The target is a GNAT family N-acetyltransferase from an unclassified Rheinheimera.

Target sequence: MLSIRQATPSDAPAISVLLQDLTRRFIAPDCSSEGAALLLQSMSESAIAGYIQQANFDYLLGELDGELVAVVATRDNSHLYHLFVASHCQGRGYATRLFAEAKKRCLQRANTAIFTVNSSLYAQPLYQRLGFVAVGGQRNTQGIRDVPMQLLLTSQ

Starting minibinder sequence: GFDFEEFLRGSKKFWEAAYDKGDLDGLLEFLEEARERLTPRQFKRLADEYLKFIRRKVREEERRQ

Computed backbone of the complex, before any changes:
């Protein structure tokens, strides 16, 4: 059974391993070698520990029997910074469940119901299923390709 | 009083200019301000039009590639 909890800095090594593994396998092929290196460095153990300690980031972890299998992170209660699921656990709705919890926490802290993400080409279908819409074409920044996307939550 | 239809027409002109400049921050700031100013029904209407606008612009970019 998946459990969801807030990260602490001591979780940074496991988060870094998971994110870097998935990035090397599924995101880096769309990057230049320089872009891939920059992206992987942003997911280093020290970078993750730093983000976890910053008040404007919120990291949530999905675990199965104590094993880290999923990560979601938001920045400034509106920007989806990370959403990753271990490859052997994909297709089980874990990304949707983690994002639902992250959205709930963001809405409790901020009055905006607008979310953004800079999607890898690999992840774009996932974000589309979560309701995000592309708001531009593919960008290339320092060898990293992404697509800017937005999610507008509306109510009656 | 406030004329939502005129506001929406002006909004669409702003969206064109901002999108063509790649000013995504400007589009986001606009949406946040609109949510604060508009009723929920008005914002839903504007959001639907914004999404139609965005989908059209993305399709146009795809045709040029």
């Amino acid at each position: 059974m998946l459990s969801i909890r807030q990260a602490t800095p001591s979780d940074a090594p496991a988060i870094s391993v998971l994110l870097q593994d998935l990035t090397r396998r599924f995101i880096a092929p769309d990057c230049s070698s320089e872009g891939a290196a920059l992206l992987l460095q942003s997911m280093s153990e020290s970078a993750i520990a730093g983000y976890i300690q910053q008040a404007n980031f919120d990291y949530l972890l999905g675990e199965l029997d104590g094993e880290l299998v999923a990560v979601v992170a938001t920045r400034d209660n509106s920007h989806l910074y990370h959403l990753f699921v271990a490859s052997h656990c994909q297709g089980r709705g874990y990304a949707t469940r983690l994002f639902a919890e992250a959205k709930k926490r963001c809405l409790q802290r901020a009055n905006t119901a607008i979310f953004t993400v800079n999607s890898s080409l690999y992840a774009q279908p996932l974000y589309q299923r979560l309701g995000f819409v592309a708001v531009g074409g593919q960008r290339n920044t320092q060898g990293i390709r992404d697509v800017p996307m937005q999610l507008l939550l509306t109510s009656q | 009083g406030f004329d939502f239809e005129e506001f929406l027409r002006g909004s669409k002109k702003f969206w064109e200019a901002a999108y063509d400049k790649g000013d995504l921050d400007g589009l986001l700031e606009f949406l946040e301000e609109a949510r604060e100013r508009l009723t929920p029904r008005q914002f839903k209407r504007l959001a639907d039009e914004y999404l139609k606008f965005i989908r059209r612009k993305v399709r146009e970019e795809e045709r040029r590639q």

All structures and binding effects described here are computed, not measured.

Is the effect of L28I+L31F+E36K on affinity positive, negative, or null?

Prediction: Strongly positive. In binder helix 2, Ile28 rests against target Ser78 and Ile114, whereas leucine met Thr116. Phe31 keeps target Leu152 and adds Ile114, and Lys36 newly reaches target Asn111. Binder Leu24 shifts from target Val135 and Pro148 to Thr116, and new hydrogen bonds form to target Val135 and Asn111. Covering hydrophobic Ile114 plausibly helps, though no substitution is isolated. This variant becomes the parent sequence.

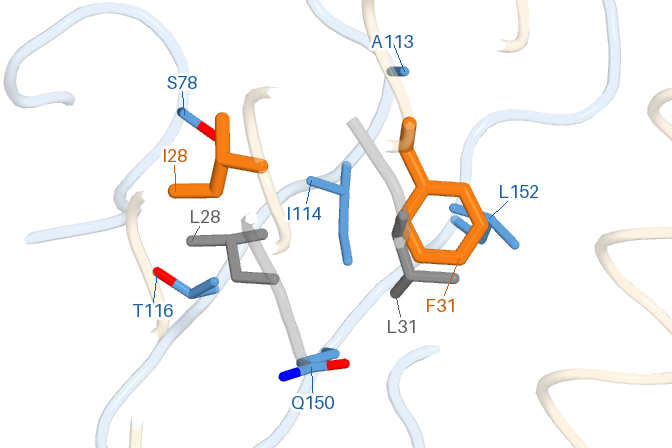
L28I and L31F, with old side chains gray and new ones orange, near target Ser78, Ile114 and Leu152 in blue. In every panel, a dashed line is a polar contact in that particular model; only those that persist from model to model count as bonds in the text.

For the G26K+E32R variant, in which direction, if any, does binding change?

Prediction: Sharply downward. In helix 2, binder Glu32 nestles against target Asn111 and hydrogen-bonds to it through its own backbone, while arginine only grazes that loop. Position 26 has no steady target contact either way, so any harm from lysine may be indirect.

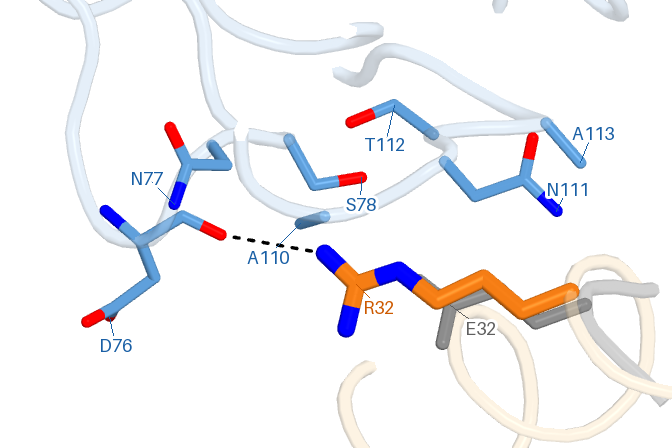
E32R near target Asp76, Ser78 and Asn111.

Is I28V+F31L likely to gain or lose affinity?

Prediction: Likely to lose a great deal. Both helix 2 side chains shrink: Val28 gives up target Ser78, and Leu31 gives up target Ile114. Binder Leu24 slips back to its starting contacts, suggesting that bulk here sets how the helix sits.

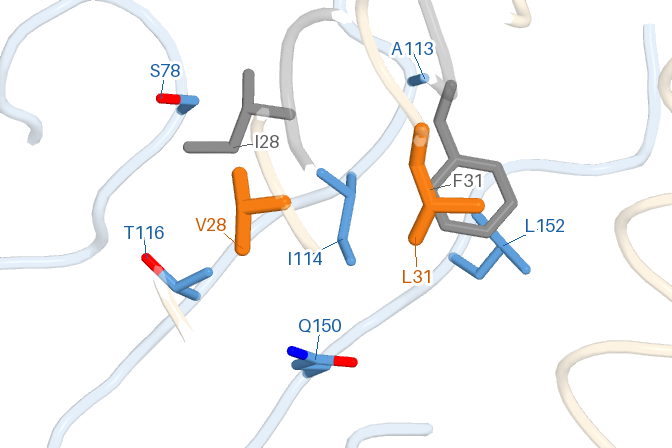
I28V and F31L near target Ser78, Ile114 and Leu152.

Does K36R+V58A compromise recognition of the target?

Prediction: Yes, severely. Arg36 hardly reaches target Asn111, and Ala58 in helix 3 loses valine's hydrophobic contact with target Val135. Hydrogen bonds from binder Tyr19, Arg35 and Glu61 also disappear, so both ends of the interface may loosen.

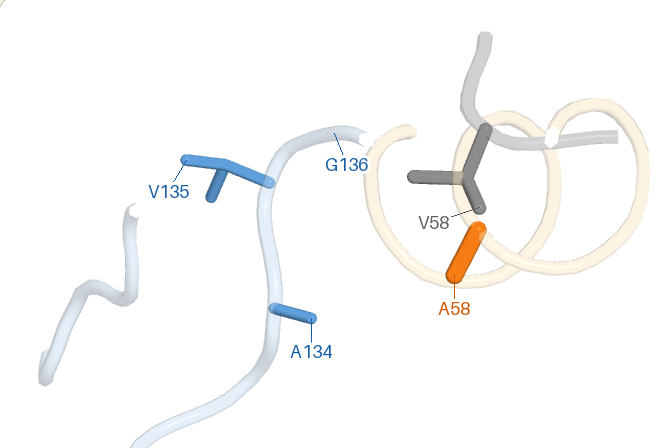
V58A near target Ala134, Val135 and Gly136.

Does L24E+L51Y leave the binder's affinity intact?

Prediction: Affinity actually increases. In helix 3, Tyr51 retains leucine's contact with target Val133, reaches target Leu152 and hydrogen-bonds to its backbone. A ring tipped with a hydroxyl seems well suited to a strand offering both nonpolar surface and a backbone partner. Glu24 touches target Thr116 as leucine did. Both substitutions enter the parent sequence.

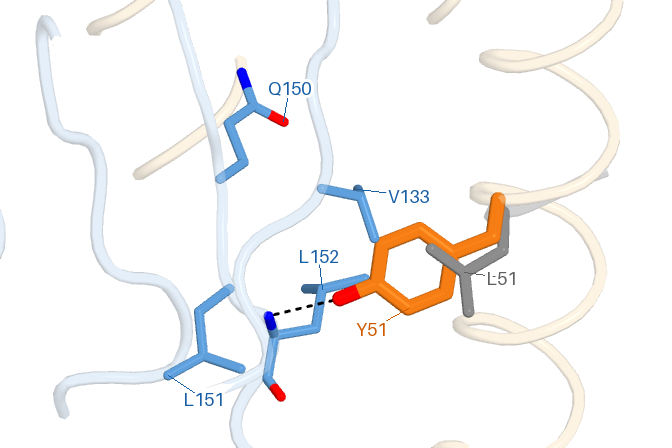
L51Y near target Val133 and Leu152.

Is the effect of K36A+P40H on affinity positive, negative, or null?

Prediction: Essentially null. Ala36 largely lets go of target Asn111, and His40 in helix 3 brushes the target's tail, where proline had no steady contact. Binder Lys44 also leaves target Thr154, so neither lysine contact appears essential. The parent sequence is retained.

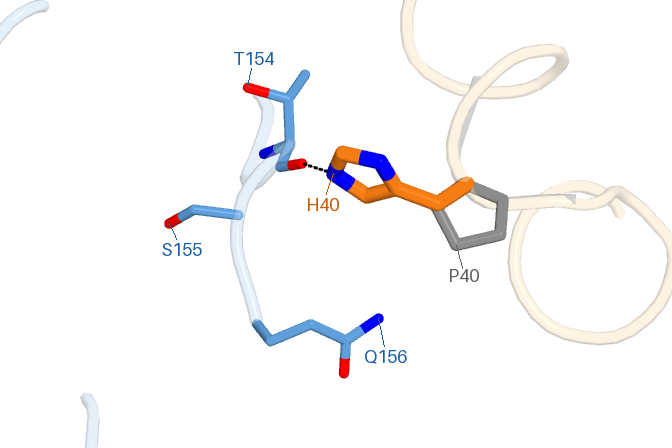
P40H near target Thr154, Ser155 and Gln156.

For the Y19H+E32S+I54E variant, which way does binding move?

Prediction: Steeply downward. His19 in helix 1 loses tyrosine's hydrogen bond to the backbone of target Val135, and Glu54 puts a charge against that same valine in place of a hydrophobic side chain. These costs probably outweigh the new hydrogen bonds from Ser32 to target Asn111.

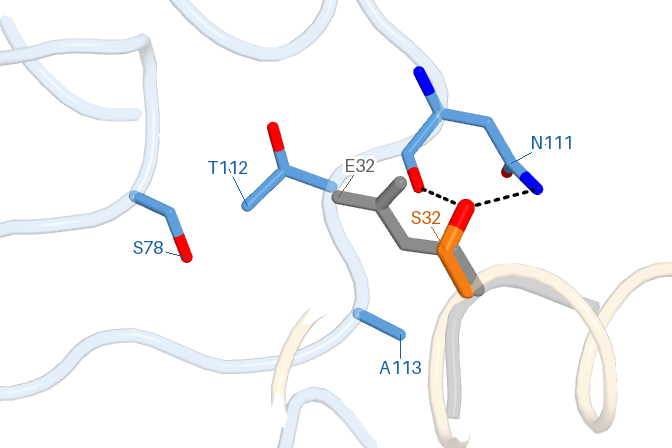
E32S near target Asn111 and Thr112.

Is F31L+A47I+E61L likely to gain or lose affinity?

Prediction: Likely to lose heavily. No reliable bound arrangement emerges, leaving the cause uncertain. In the parent sequence, Phe31 and Ala47 both meet target Leu152, while Glu61 skims target Gly136 and Gly137. Removing the ring or crowding position 47 could spoil the fit.

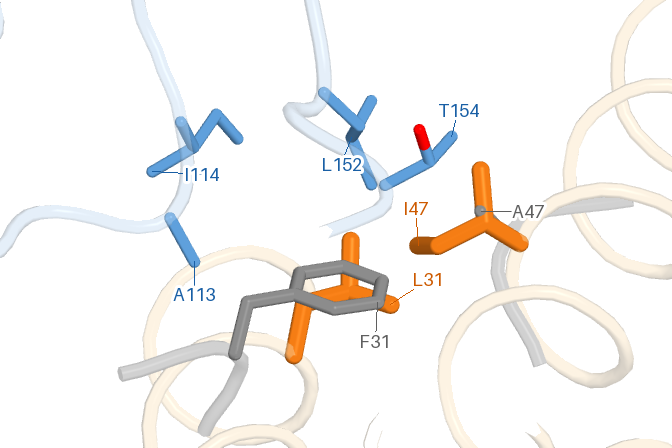
F31L and A47I near target Ile114 and Leu152.

Does E32Q+R35T+P40T compromise recognition of the target?

Prediction: Yes, greatly. The variant cannot be placed on the target with confidence. In the parent sequence, Arg35 in helix 2 hydrogen-bonds to target Asn111 and the Thr112 backbone. Threonine is probably too short to do so, although the other substitutions may contribute.

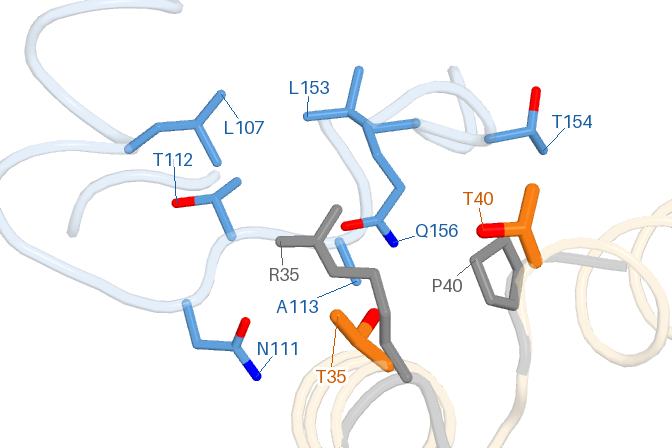
R35T and P40T, laid onto the parent sequence's pose, near target Asn111, Thr112 and Thr154.

Does E24K+K44M leave affinity intact?

Prediction: No, it drops sharply. Binder Glu24 lay against target Thr116, whereas Lys24 brings a positive charge close to target Arg139. Met44 preserves lysine's contact with target Thr154, making repulsion the likelier explanation.

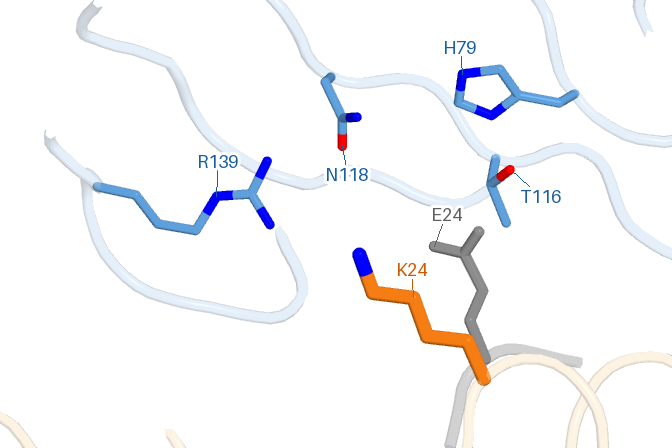
E24K near target Thr116 and Arg139.

Is the effect of E32S+R35Y on affinity positive, negative, or null?

Prediction: Strongly negative. Tyr35 still leans on target Ala113 but lacks arginine's hydrogen bonds to that loop. Ser32 trades glutamate's contacts for a bond to the backbone of target Asn111, which apparently cannot compensate.

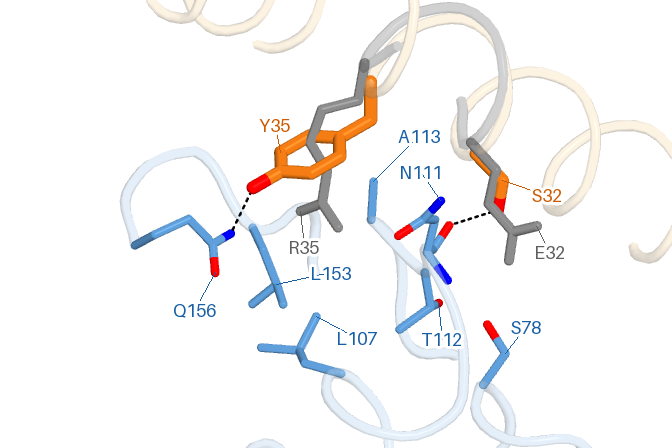
E32S and R35Y near target Asn111, Thr112 and Ala113.

For the E24P+Y51L+I54L variant, in which direction does binding change?

Prediction: Far downward. The modelled complex is too uncertain to supply contacts. Proline may disturb helix 2, Leu51 lacks the hydroxyl to bond with target Leu152, and Leu54 reshapes the side chain that faced target Val135.

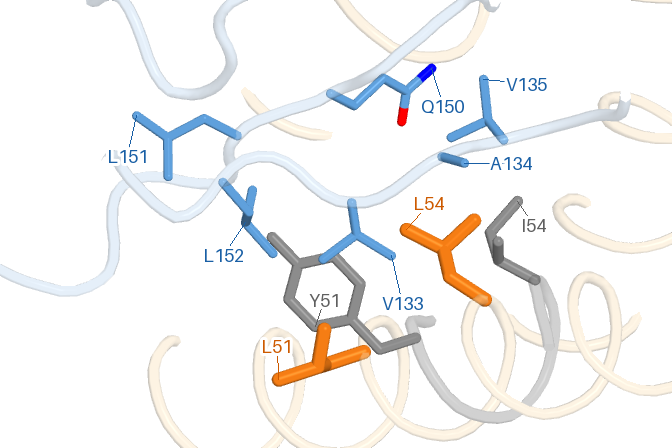
Y51L and I54L near target Val133, Val135 and Leu152.

Is E32R+D48E likely to gain or lose affinity?

Prediction: Likely neither. Arg32 exchanges contacts with target Asn111 for a hydrogen bond to the backbone of target Ala110, and position 48 in helix 3 remains without steady contact. Tolerance of arginine here hints that G26K drove the G26K+E32R loss, though the parent sequences differ. Neither substitution is kept.

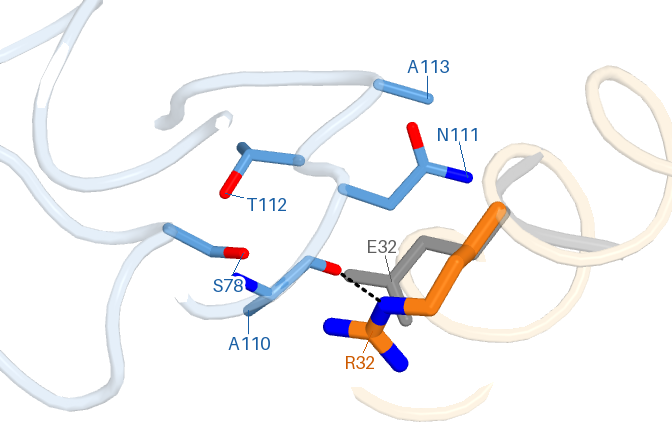
E32R near target Ala110 and Asn111.

Does K13E+E24L+Y51L compromise recognition of the target?

Prediction: Yes, recognition weakens. Leu51 holds target Val133 but loses both packing and hydrogen bonding with target Leu152. Position 13 in helix 1 makes no steady contact and Leu24 still meets target Thr116, which points toward the missing tyrosine.

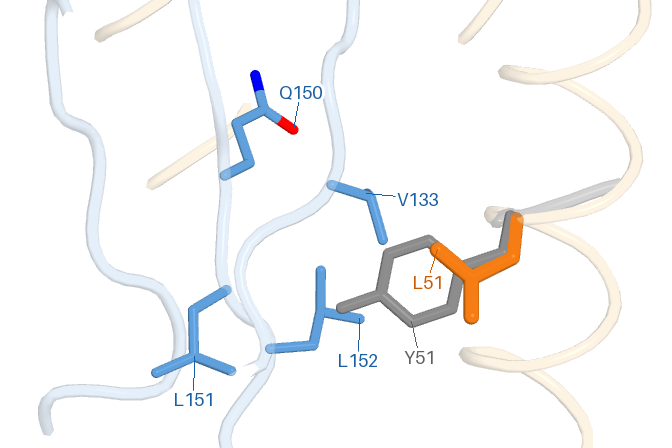
Y51L near target Val133 and Leu152.

Does F43L+V58I leave affinity intact?

Prediction: No, it falls steeply. In helix 3, Leu43 still touches target Thr154, and Ile58 reaches target Gly136 as well as Val135. However, binder Lys44 and Ala47 part from target Thr154 and Leu152, respectively. Even these conservative changes may reseat the helix.

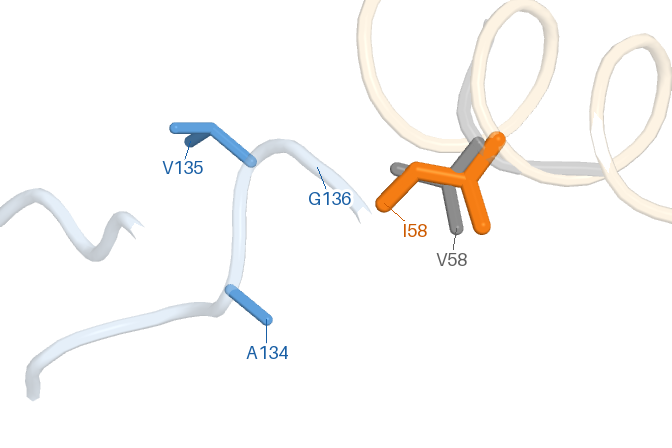
V58I near target Val135 and Gly136.

Is the effect of F43E+I54L on affinity positive, negative, or null?

Prediction: Negative by a wide margin. Glu43 replaces ring packing against target Thr154 with hydrogen bonds to target Ser155, while Leu54 stays on target Val135. Polar bonds to a chain end must compete with water and may be a poor exchange.

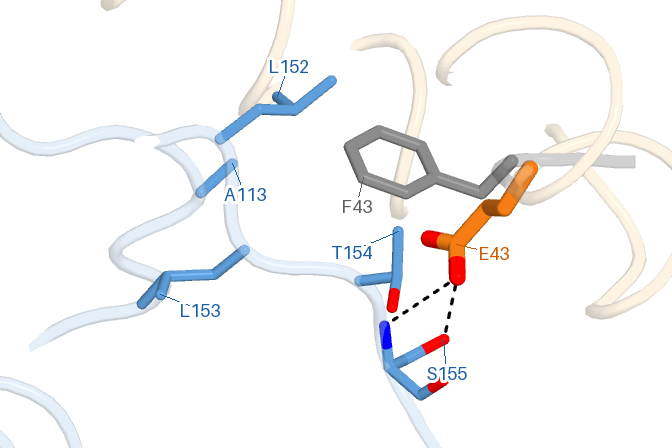
F43E near target Thr154 and Ser155.

For the E24D+L27I+F43N variant, which way does binding move?

Prediction: Sharply downward. The shorter Asp24 leaves target Thr116, Asn43 loses target Thr154, and position 27 remains marginal. Binder Phe31 also separates from target Ile114, suggesting that the loosening spreads beyond the substituted sites.

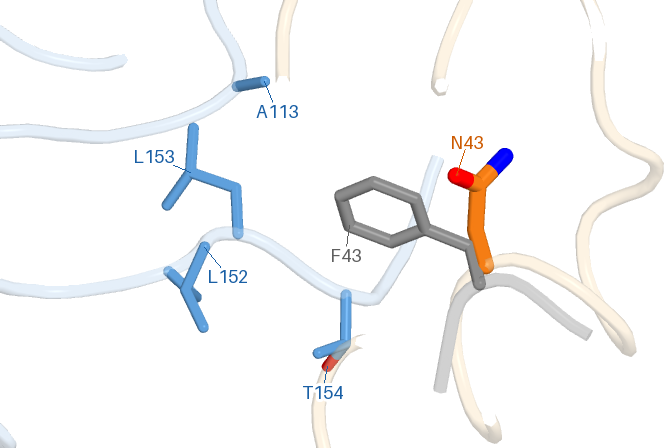
F43N near target Leu152 and Thr154.

The best design by prediction is L24E+L28I+L31F+E36K+L51Y, which has a confidently modelled interface and is expected to bind far better than the start.

Final sequence: GFDFEEFLRGSKKFWEAAYDKGDEDGLIEFFEEARKRLTPRQFKRLADEYYKFIRRKVREEERRQ

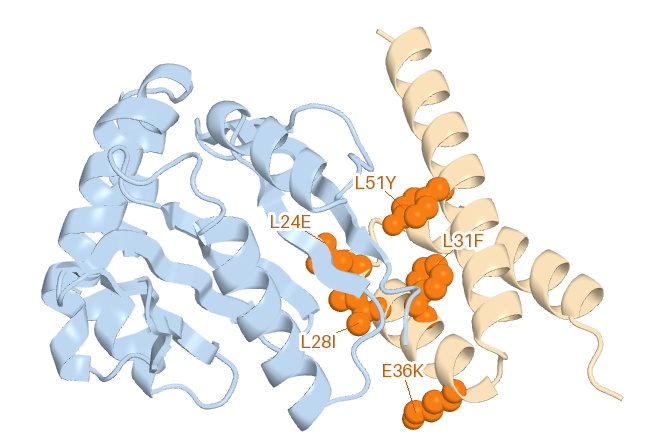
The final complex, with the target pale blue, the binder pale orange and the side chains that differ from the start as orange spheres.

What does this target want from a binder?

The predictions favor hydrophobic cover over target Ile114 and Leu152, supplied by binder Ile28, Phe31, Tyr50 and Tyr51 beside a small Ala47. They also favor Phe43 against target Thr154, and Ile54 and Val58 against target Val135. Around this packing, they prefer side chains long enough to hydrogen-bond with the target backbone: binder Tyr19 to Val135, Arg35 to Thr112, and Tyr51 to Leu152.

Binder positions 32, 36, 40 and 48 appear to tolerate some change. The predictions disfavor a positive charge at 24 near target Arg139, smaller side chains at 28 and 31, a charge at 54, and replacement of Arg35, Phe43 or Val58. Because the substitutions came in groups, each of these preferences remains an inference.